Side-chain changes in a minibinder against the enamine deaminase RidA

The binder covers a surface formed by a strand near the N-terminus of the target, the loop that follows it and the end of a neighbouring helix. The target is the enamine deaminase RidA from Candidatus Hadarchaeia, and the binder is a 66-residue minibinder. All structures and outcomes come from computation, not from experiment.

Target sequence: MKKIFQIKNMPPAVGYSRAIRAGNFLFICAQVPENEKGETVGEGNFEVQAKQVFENLKKVVTQSGGNLKNIVEITAFLTDMNNVDKFREVRRKYFEDYWPVCTIVEVSRLISEKWMIAVKAIAYFE

Starting binder sequence: GKLTAILKRDDDGRVTAAFIREGDKVILPFPVQPDVSEYLFVDDGKIYEVSWDPDSDSNRATVEEL

Structure prediction before any mutation:
Amino acid sequence: MKKIFQIKNMPPAVGYSRAIRAGNFLFICAQVPENEKGETVGEGNFEVQAKQVFENLKKVVTQSGGNLKNIVEITAFLTDMNNVDKFREVRRKYFEDYWPVCTIVEVSRLISEKWMIAVKAIAYFE
Amino acid sequence: GKLTAILKRDDDGRVTAAFIREGDKVILPFPVQPDVSEYLFVDDGKIYEVSWDPDSDSNRATVEEL
Repeated sequence: MKKIFQIKNMPPAVGYSRAIRAGNFLFICAQVPENEKGETVGEGNFEVQAKQVFENLKKVVTQSGGNLKNIVEITAFLTDMNNVDKFREVRRKYFEDYWPVCTIVEVSRLISEKWMIAVKAIAYFE
Repeated sequence: GKLTAILKRDDDGRVTAAFIREGDKVILPFPVQPDVSEYLFVDDGKIYEVSWDPDSDSNRATVEEL
């Protein structure tokens, strides 16, 4: 069955769910470079934004009963593919010993003009 | 402390939000989706379920550790 996880210390998610567990899979909405007050962190700085996005992903999966090693797939949306090497450097720090499936694409816009990156994920539980 | 949960309803009696409390402190406020009356959350490394009877008009929900 489907179960919805609620995540502490993040802005309210109205009109969508942050994390849904369906059987052995956890579906995680795209994480954006916002702090817990909904403020953009690292405006104009890709590395700072990417780190915030991965910290948010870690927060969601941890508060959904798992950890980063449960993530089997990530999809990264970049507004400028020239940042892909920096994305890979940041990704390596969060996925040192286990590597999820990864898709990286360029998009023309994210919801905020300030956002240079968003990452959605799928986790798996035995 | 013991975790408890209080519900908020709109003018039509539908639950619109829930508040997980530890003592008198709200530790997790969240919006409630239409027709959903159970959720999971993690506190202090433990998984909990918060749930309520959708046919009841009580503003109290059950919190149980899984």

In the starting model, the binder's fourth strand pairs with the target strand through backbone hydrogen bonds from binder L40 to target I4 and Q6. Each round changes binder residues in the working design, which is the best design so far and initially the starting sequence.

Round 1 changes F to L at position 30, L to M at position 40 and E to R at position 49. F30 rests against target Q6, L40 against target K3 and F5, and E49 forms a salt bridge with that lysine. Predicted affinity decreases sharply, and no reliable complex emerges. Arginine may repel target K3, but its effect cannot be separated from the others.

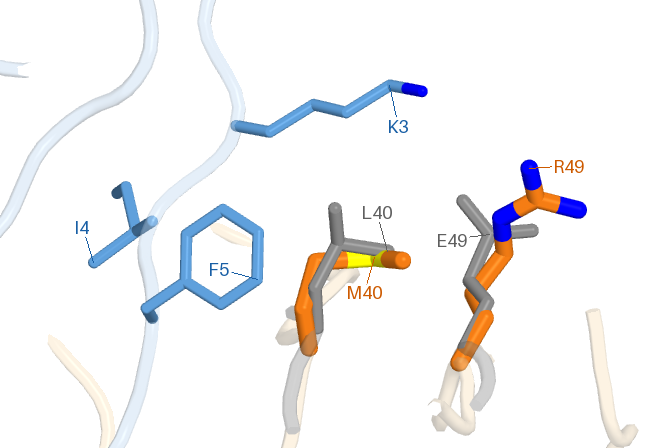
L to M at position 40 and E to R at position 49 near target K3, I4 and F5, with old side chains gray, new ones orange and target residues blue. In every panel, a dashed line is a polar contact in that particular model; only those that persist from model to model count as bonds in the text.

Round 2 changes L to D at position 28, V to P at position 42 and E to D at position 49. L28 touches target Q6 and K8, V42 meets target Q63, and E49 pairs with target K3. Predicted binding is greatly reduced, and the binder's placement becomes uncertain. Lost nonpolar packing, a proline within a strand and a shorter acid could each contribute.

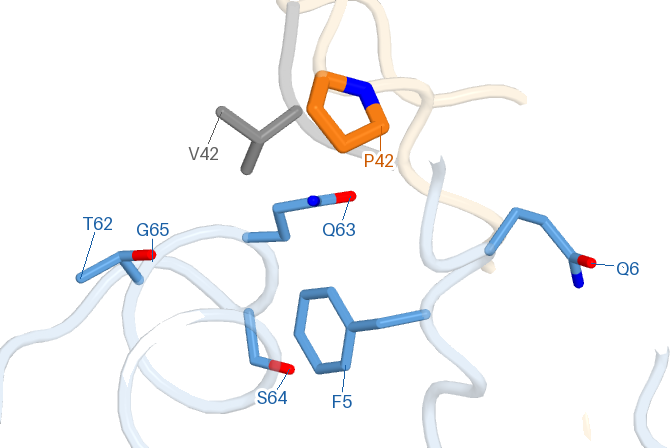
V to P at position 42, with target F5, Q6 and T62 to G65.

Round 3 changes P to D at position 31, a loop residue lying against target V14. Predicted affinity decreases. The aspartate only grazes target Q6 and V14, which suggests that in this setting it gives up the proline's packing for little in return.

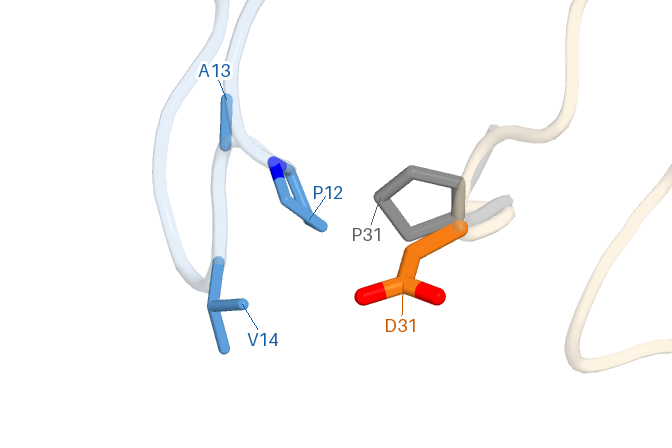
P to D at position 31 beside target P12, A13 and V14.

Round 4 alters the fourth strand: E to D at position 38, L to I at position 40 and F to L at position 41. E38 forms a salt bridge with target K3, L40 makes the strand pairing, and F41 skims target F5 and Q6. A large decrease in predicted affinity follows, with no dependable binding mode. Together, the reshaped side chains may disturb the pairing strand.

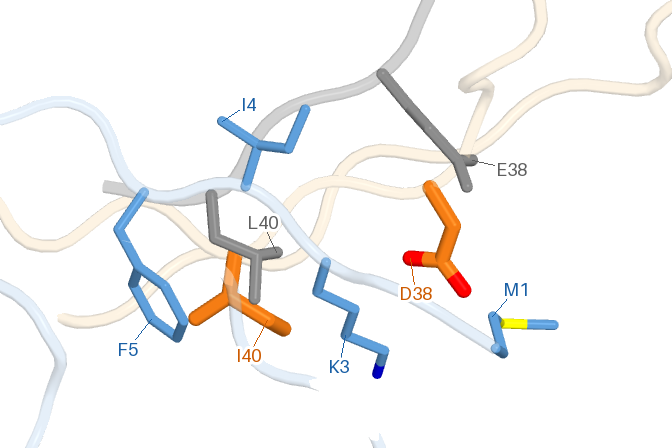
L to I at position 40 and E to D at position 38, with target M1, K3, I4 and F5.

Round 5 changes L to Y at position 40, where leucine lies over target K3 and F5. Predicted binding is improved, and the variant becomes the working design. Y40 keeps the same neighbours and backbone hydrogen bonds, while binder E38 and E49 lose their salt bridges to target K3. The aromatic ring plausibly fits the target's phenyl ring and lysine stem well enough to outweigh that loss.

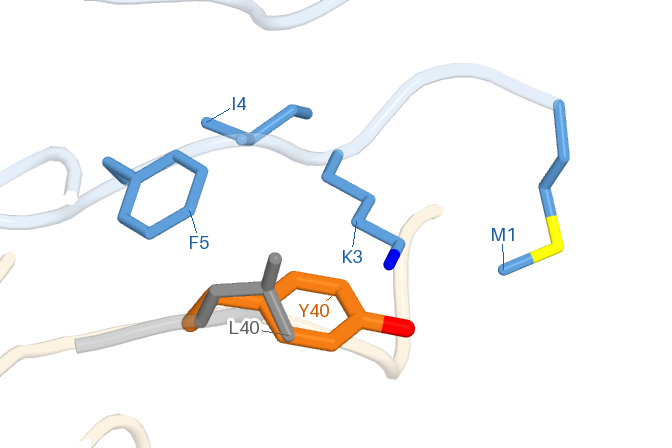
L to Y at position 40 among target M1, K3, I4 and F5.

Round 6 changes L to N at position 28, P to A at position 31 and D to G at position 43. L28 contacts target Q6 and K8, P31 touches target V14, and D43 forms a salt bridge with target K8. Predicted affinity decreases steeply, leaving no trustworthy model of the complex. Removing both nonpolar and charged partners of target K8 is one possible cause, and glycine may also loosen the strand.

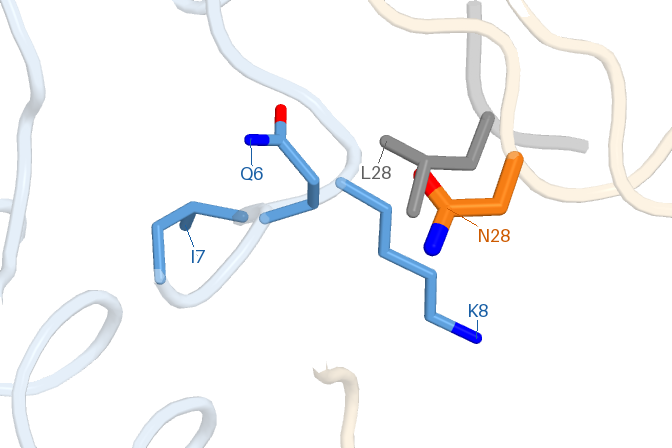
L to N at position 28 next to target Q6, I7 and K8.

Round 7 changes only F to L at position 30, in the loop against target Q6. Predicted binding is strongly reduced. Leucine still touches that glutamine, and binder P31 gains a contact with target P12, so the contacts do not explain the loss.

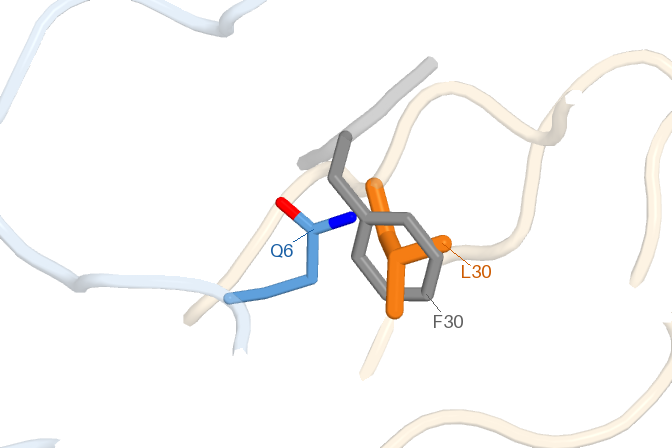
F to L at position 30 beside target Q6.

Round 8 isolates V to P at position 42, where valine meets Q63 of the target helix. The decrease in predicted affinity is large, and the binder finds no well-defined position. Proline lacks an amide hydrogen and restricts the backbone, so it probably distorts the strand that pairs with the target.

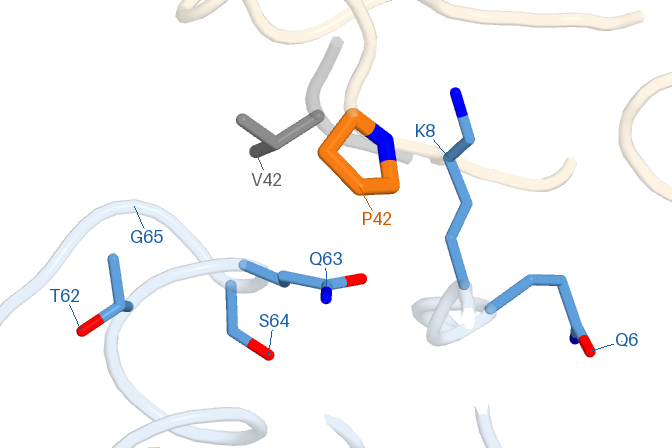
V to P at position 42, with target Q6, K8 and T62 to G65.

Round 9 changes F to V at position 41, which has only marginal contact with target F5 and Q6. Predicted binding is much reduced, and no reliable complex is obtained. Because side chains alternate along a strand, F41 may face away from its neighbours and support the binder's own fold, a role for which valine could be too small.

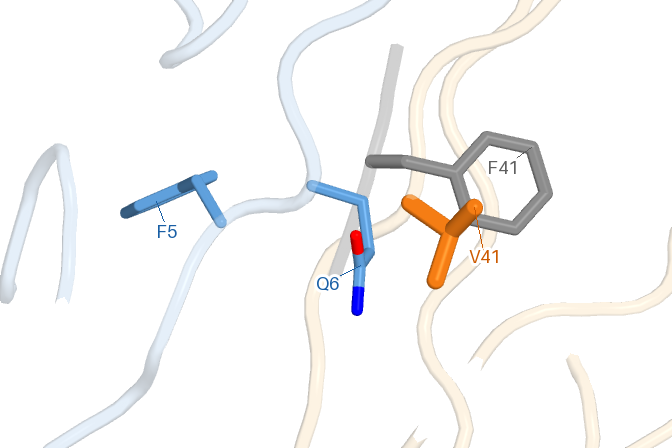
F to V at position 41 near target F5 and Q6.

Round 10 changes F to L at position 30, P to D at position 31 and S to N at position 37. F30 touches target Q6, P31 touches target V14, and S37 has no lasting target contact. Predicted affinity increases, and all three changes enter the working design. L30 stays against target Q6, and N37 still lacks a consistent partner. D31 hydrogen-bonds through its backbone to target Q6, lies against target P12 and A13, and hydrogen-bonds to the backbone of that alanine. Binder Y40, D43 and I47 gain packing with target I4, K8 and F5, respectively.

The changes at positions 30 and 31 each reduce predicted binding when made alone, so together they may let the loop settle differently. However, the aspartate's solo test precedes Y40, and N37 is not tested separately, so no single change can take the credit.

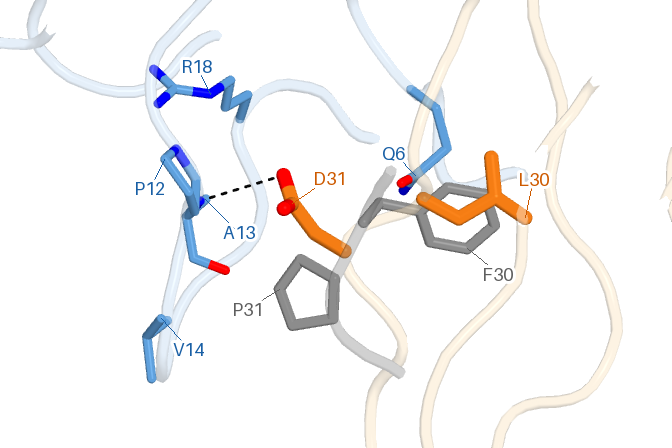
P to D at position 31 and F to L at position 30, with target Q6, P12, A13, V14 and R18.

Round 11 changes L to D at position 30, Q to L at position 33 and V to N at position 42. L30 contacts target Q6, Q33 hydrogen-bonds to target S17, and V42 sits against target Q63 and S64. Predicted binding is severely reduced, with no credible docked arrangement. Leucine cannot make the glutamine's side-chain hydrogen bond, and nonpolar packing residues become polar; either may matter.

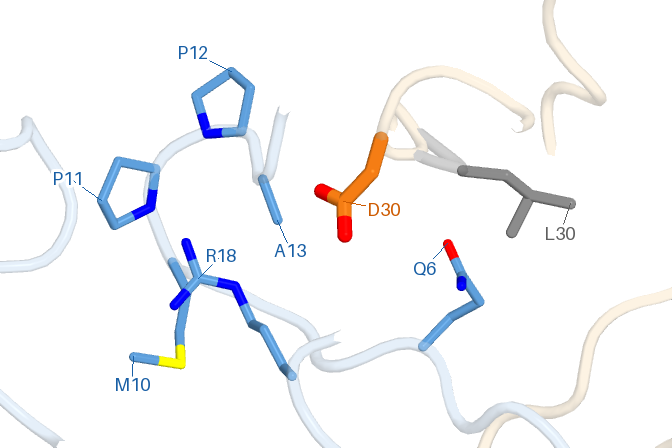
L to D at position 30, overlaid on the working design's pose near target Q6, M10 to A13 and R18.

Round 12 changes I to M at position 47, a fifth-strand residue touching target F5. Predicted binding is essentially unchanged, and isoleucine stays. Methionine reaches the same ring, although packing of binder Y40 with target I4 and of binder D43 with target K8 is lost. The site appears to accept either nonpolar shape.

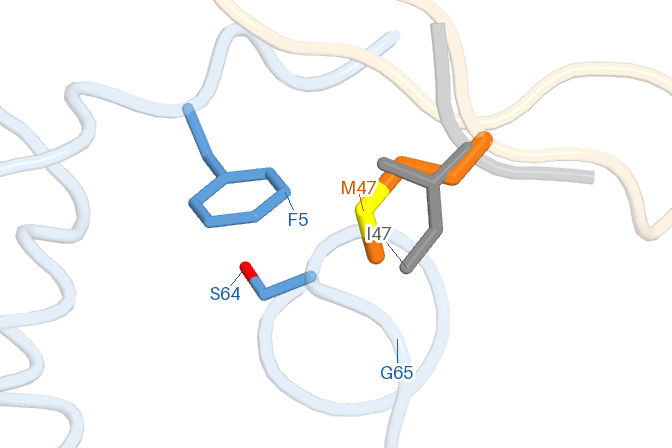
I to M at position 47, with target F5, S64 and G65.

Round 13 changes R to Y at position 21, a second-strand site without persistent target contact. Predicted affinity stays about level, and the change is not kept. Tyrosine also remains clear of the target, which probably explains the indifference.

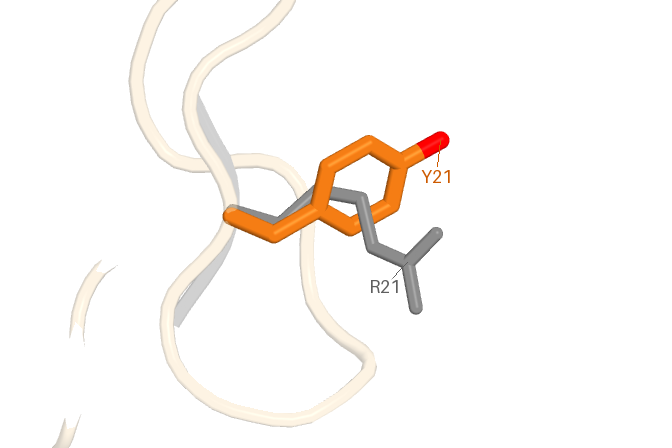
R to Y at position 21, with no target residue near enough to show.

Round 14 changes F to R at position 41, where the ring only brushes target F5 and Q6. Predicted affinity decreases greatly, and the binder cannot be placed with confidence. As with valine, the result suggests a need for nonpolar bulk, which a long, charged side chain does not supply.

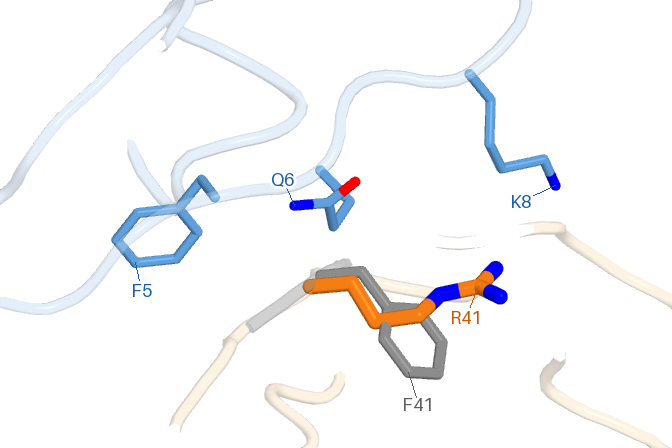
F to R at position 41 near target F5, Q6 and K8.

Round 15 changes D to P at position 31, Y to L at position 40 and D to H at position 43. D31 engages target Q6, P12 and A13, Y40 runs along target K3 to Q6, and D43 pairs with target K8. A large reduction in predicted binding results, with no settled complex. The variant undoes round 5, recreates the L30 and P31 pairing of round 7 and removes a negative charge, all plausible contributors.

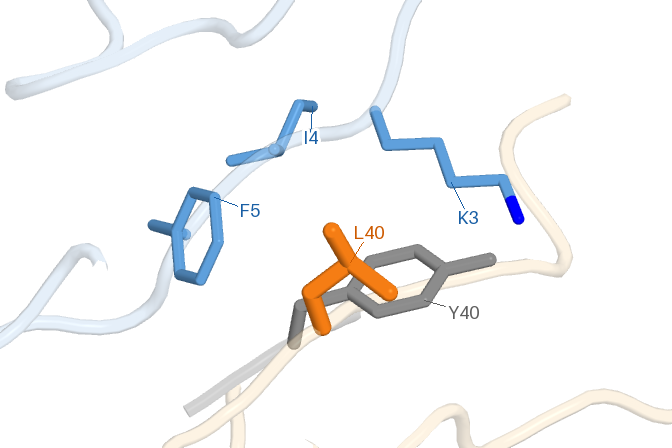
Y to L at position 40 beside target K3, I4 and F5.

Round 16 changes D to S at position 11, a loop residue with no regular target partner. Predicted binding is about the same, so the working design stands. Serine likewise stays off the interface, and the accompanying loss of packing between binder Y40 and target I4 seems to matter little.

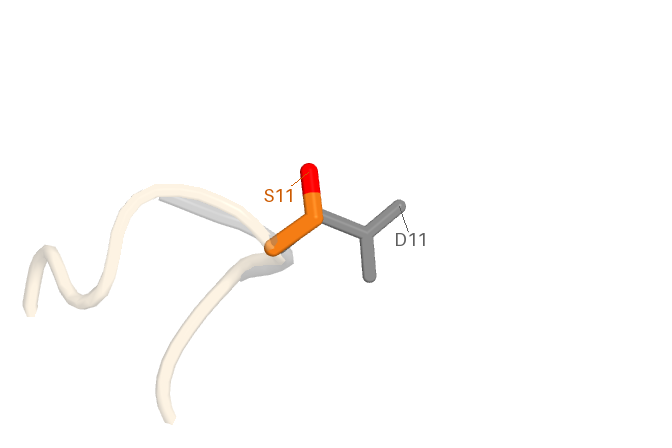
D to S at position 11, with no target residue in range.

Round 17 changes I to N at position 27, L to F at position 28 and F to K at position 41. I27 grazes target K8, L28 rests on target Q6 and K8, and F41 lightly contacts target F5 and Q6. Predicted affinity decreases sharply, and the binding mode is unresolved. Given rounds 9 and 14, losing F41 could suffice, though the other changes may add to it.

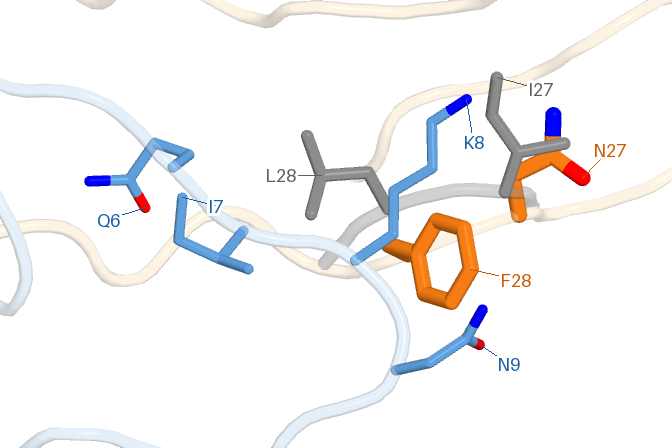
L to F at position 28 and I to N at position 27, overlaid on the working design's pose beside target Q6 to N9.

Round 18 changes D to S at position 57, a loop site that makes no sustained contact with the target. Predicted affinity hardly moves, and aspartate is retained. Serine makes no such contact either, so this charge appears unimportant to the interface.

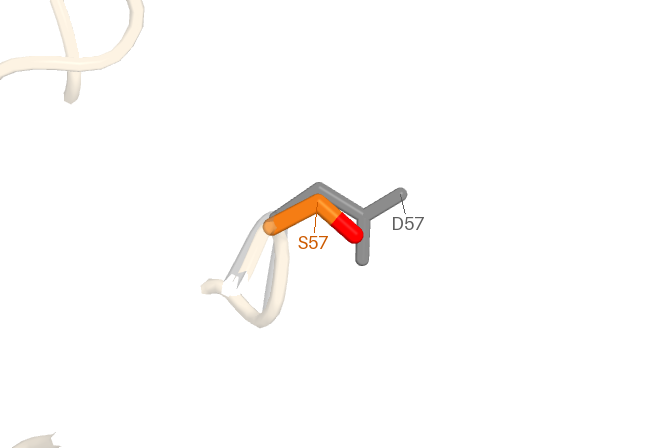
D to S at position 57, with no target residue close enough to draw.

Round 19 changes I to W at position 27, which only just reaches target K8. Predicted binding is roughly unchanged, and the change is not adopted. Tryptophan lies against the lysine, but binder D43 loses both its packing and its salt bridge there, so one interaction seems to replace another.

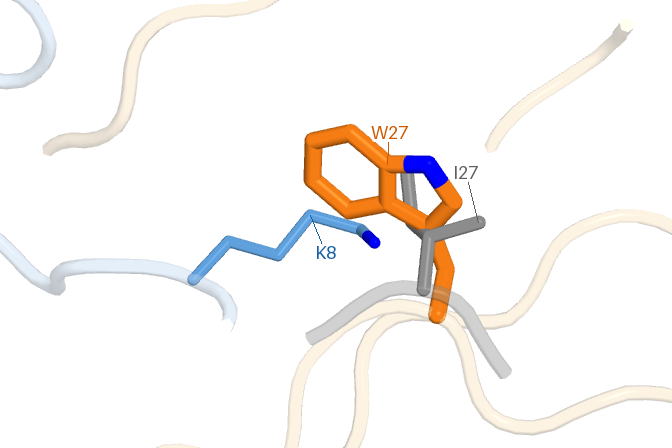
I to W at position 27 beside target K8.

The best design overall is that of round 10, which carries Y40 from round 5 together with L30, D31 and N37. Its modelled interface is confident, and its predicted binding is greatly improved over the start.

Final binder sequence: GKLTAILKRDDDGRVTAAFIREGDKVILPLDVQPDVNEYYFVDDGKIYEVSWDPDSDSNRATVEEL

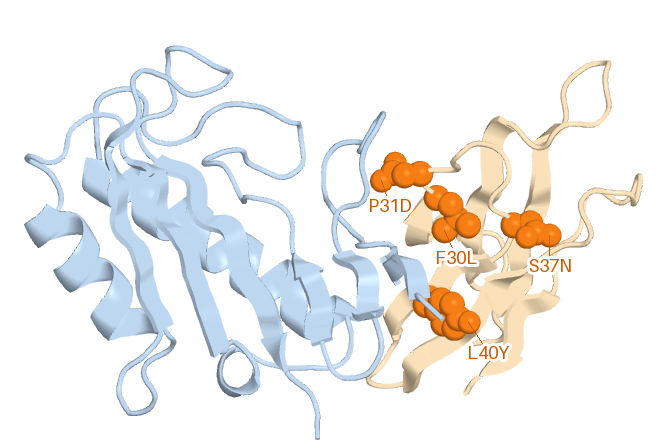
The final complex, with the target pale blue, the binder pale orange and side chains that differ from the start as orange spheres.

The predictions favor a binder strand that pairs with the backbone of target I4 and Q6. Tyrosine is preferred to leucine at position 40, over target K3, I4 and F5, while binder Y39 covers target I4 and Q6. Isoleucine or methionine at position 47 suits target F5, and binder V42 meets target Q63 and S64. Target K8 is held by the binder's nonpolar L28 and acidic D43, though neither is tested alone. In the binder loop, L30 and D31 are favored as a set with N37, with the first two engaging target Q6 and D31 also reaching target P12 and A13, while polar Q33 hydrogen-bonds to target S17.

The predictions disfavor proline at position 42, a small or charged replacement for binder F41 despite its slight target contact, and either change at position 30 or 31 made alone. The changes tried away from the interface, at positions 11, 21 and 57, and added bulk at position 27 bring no predicted gain.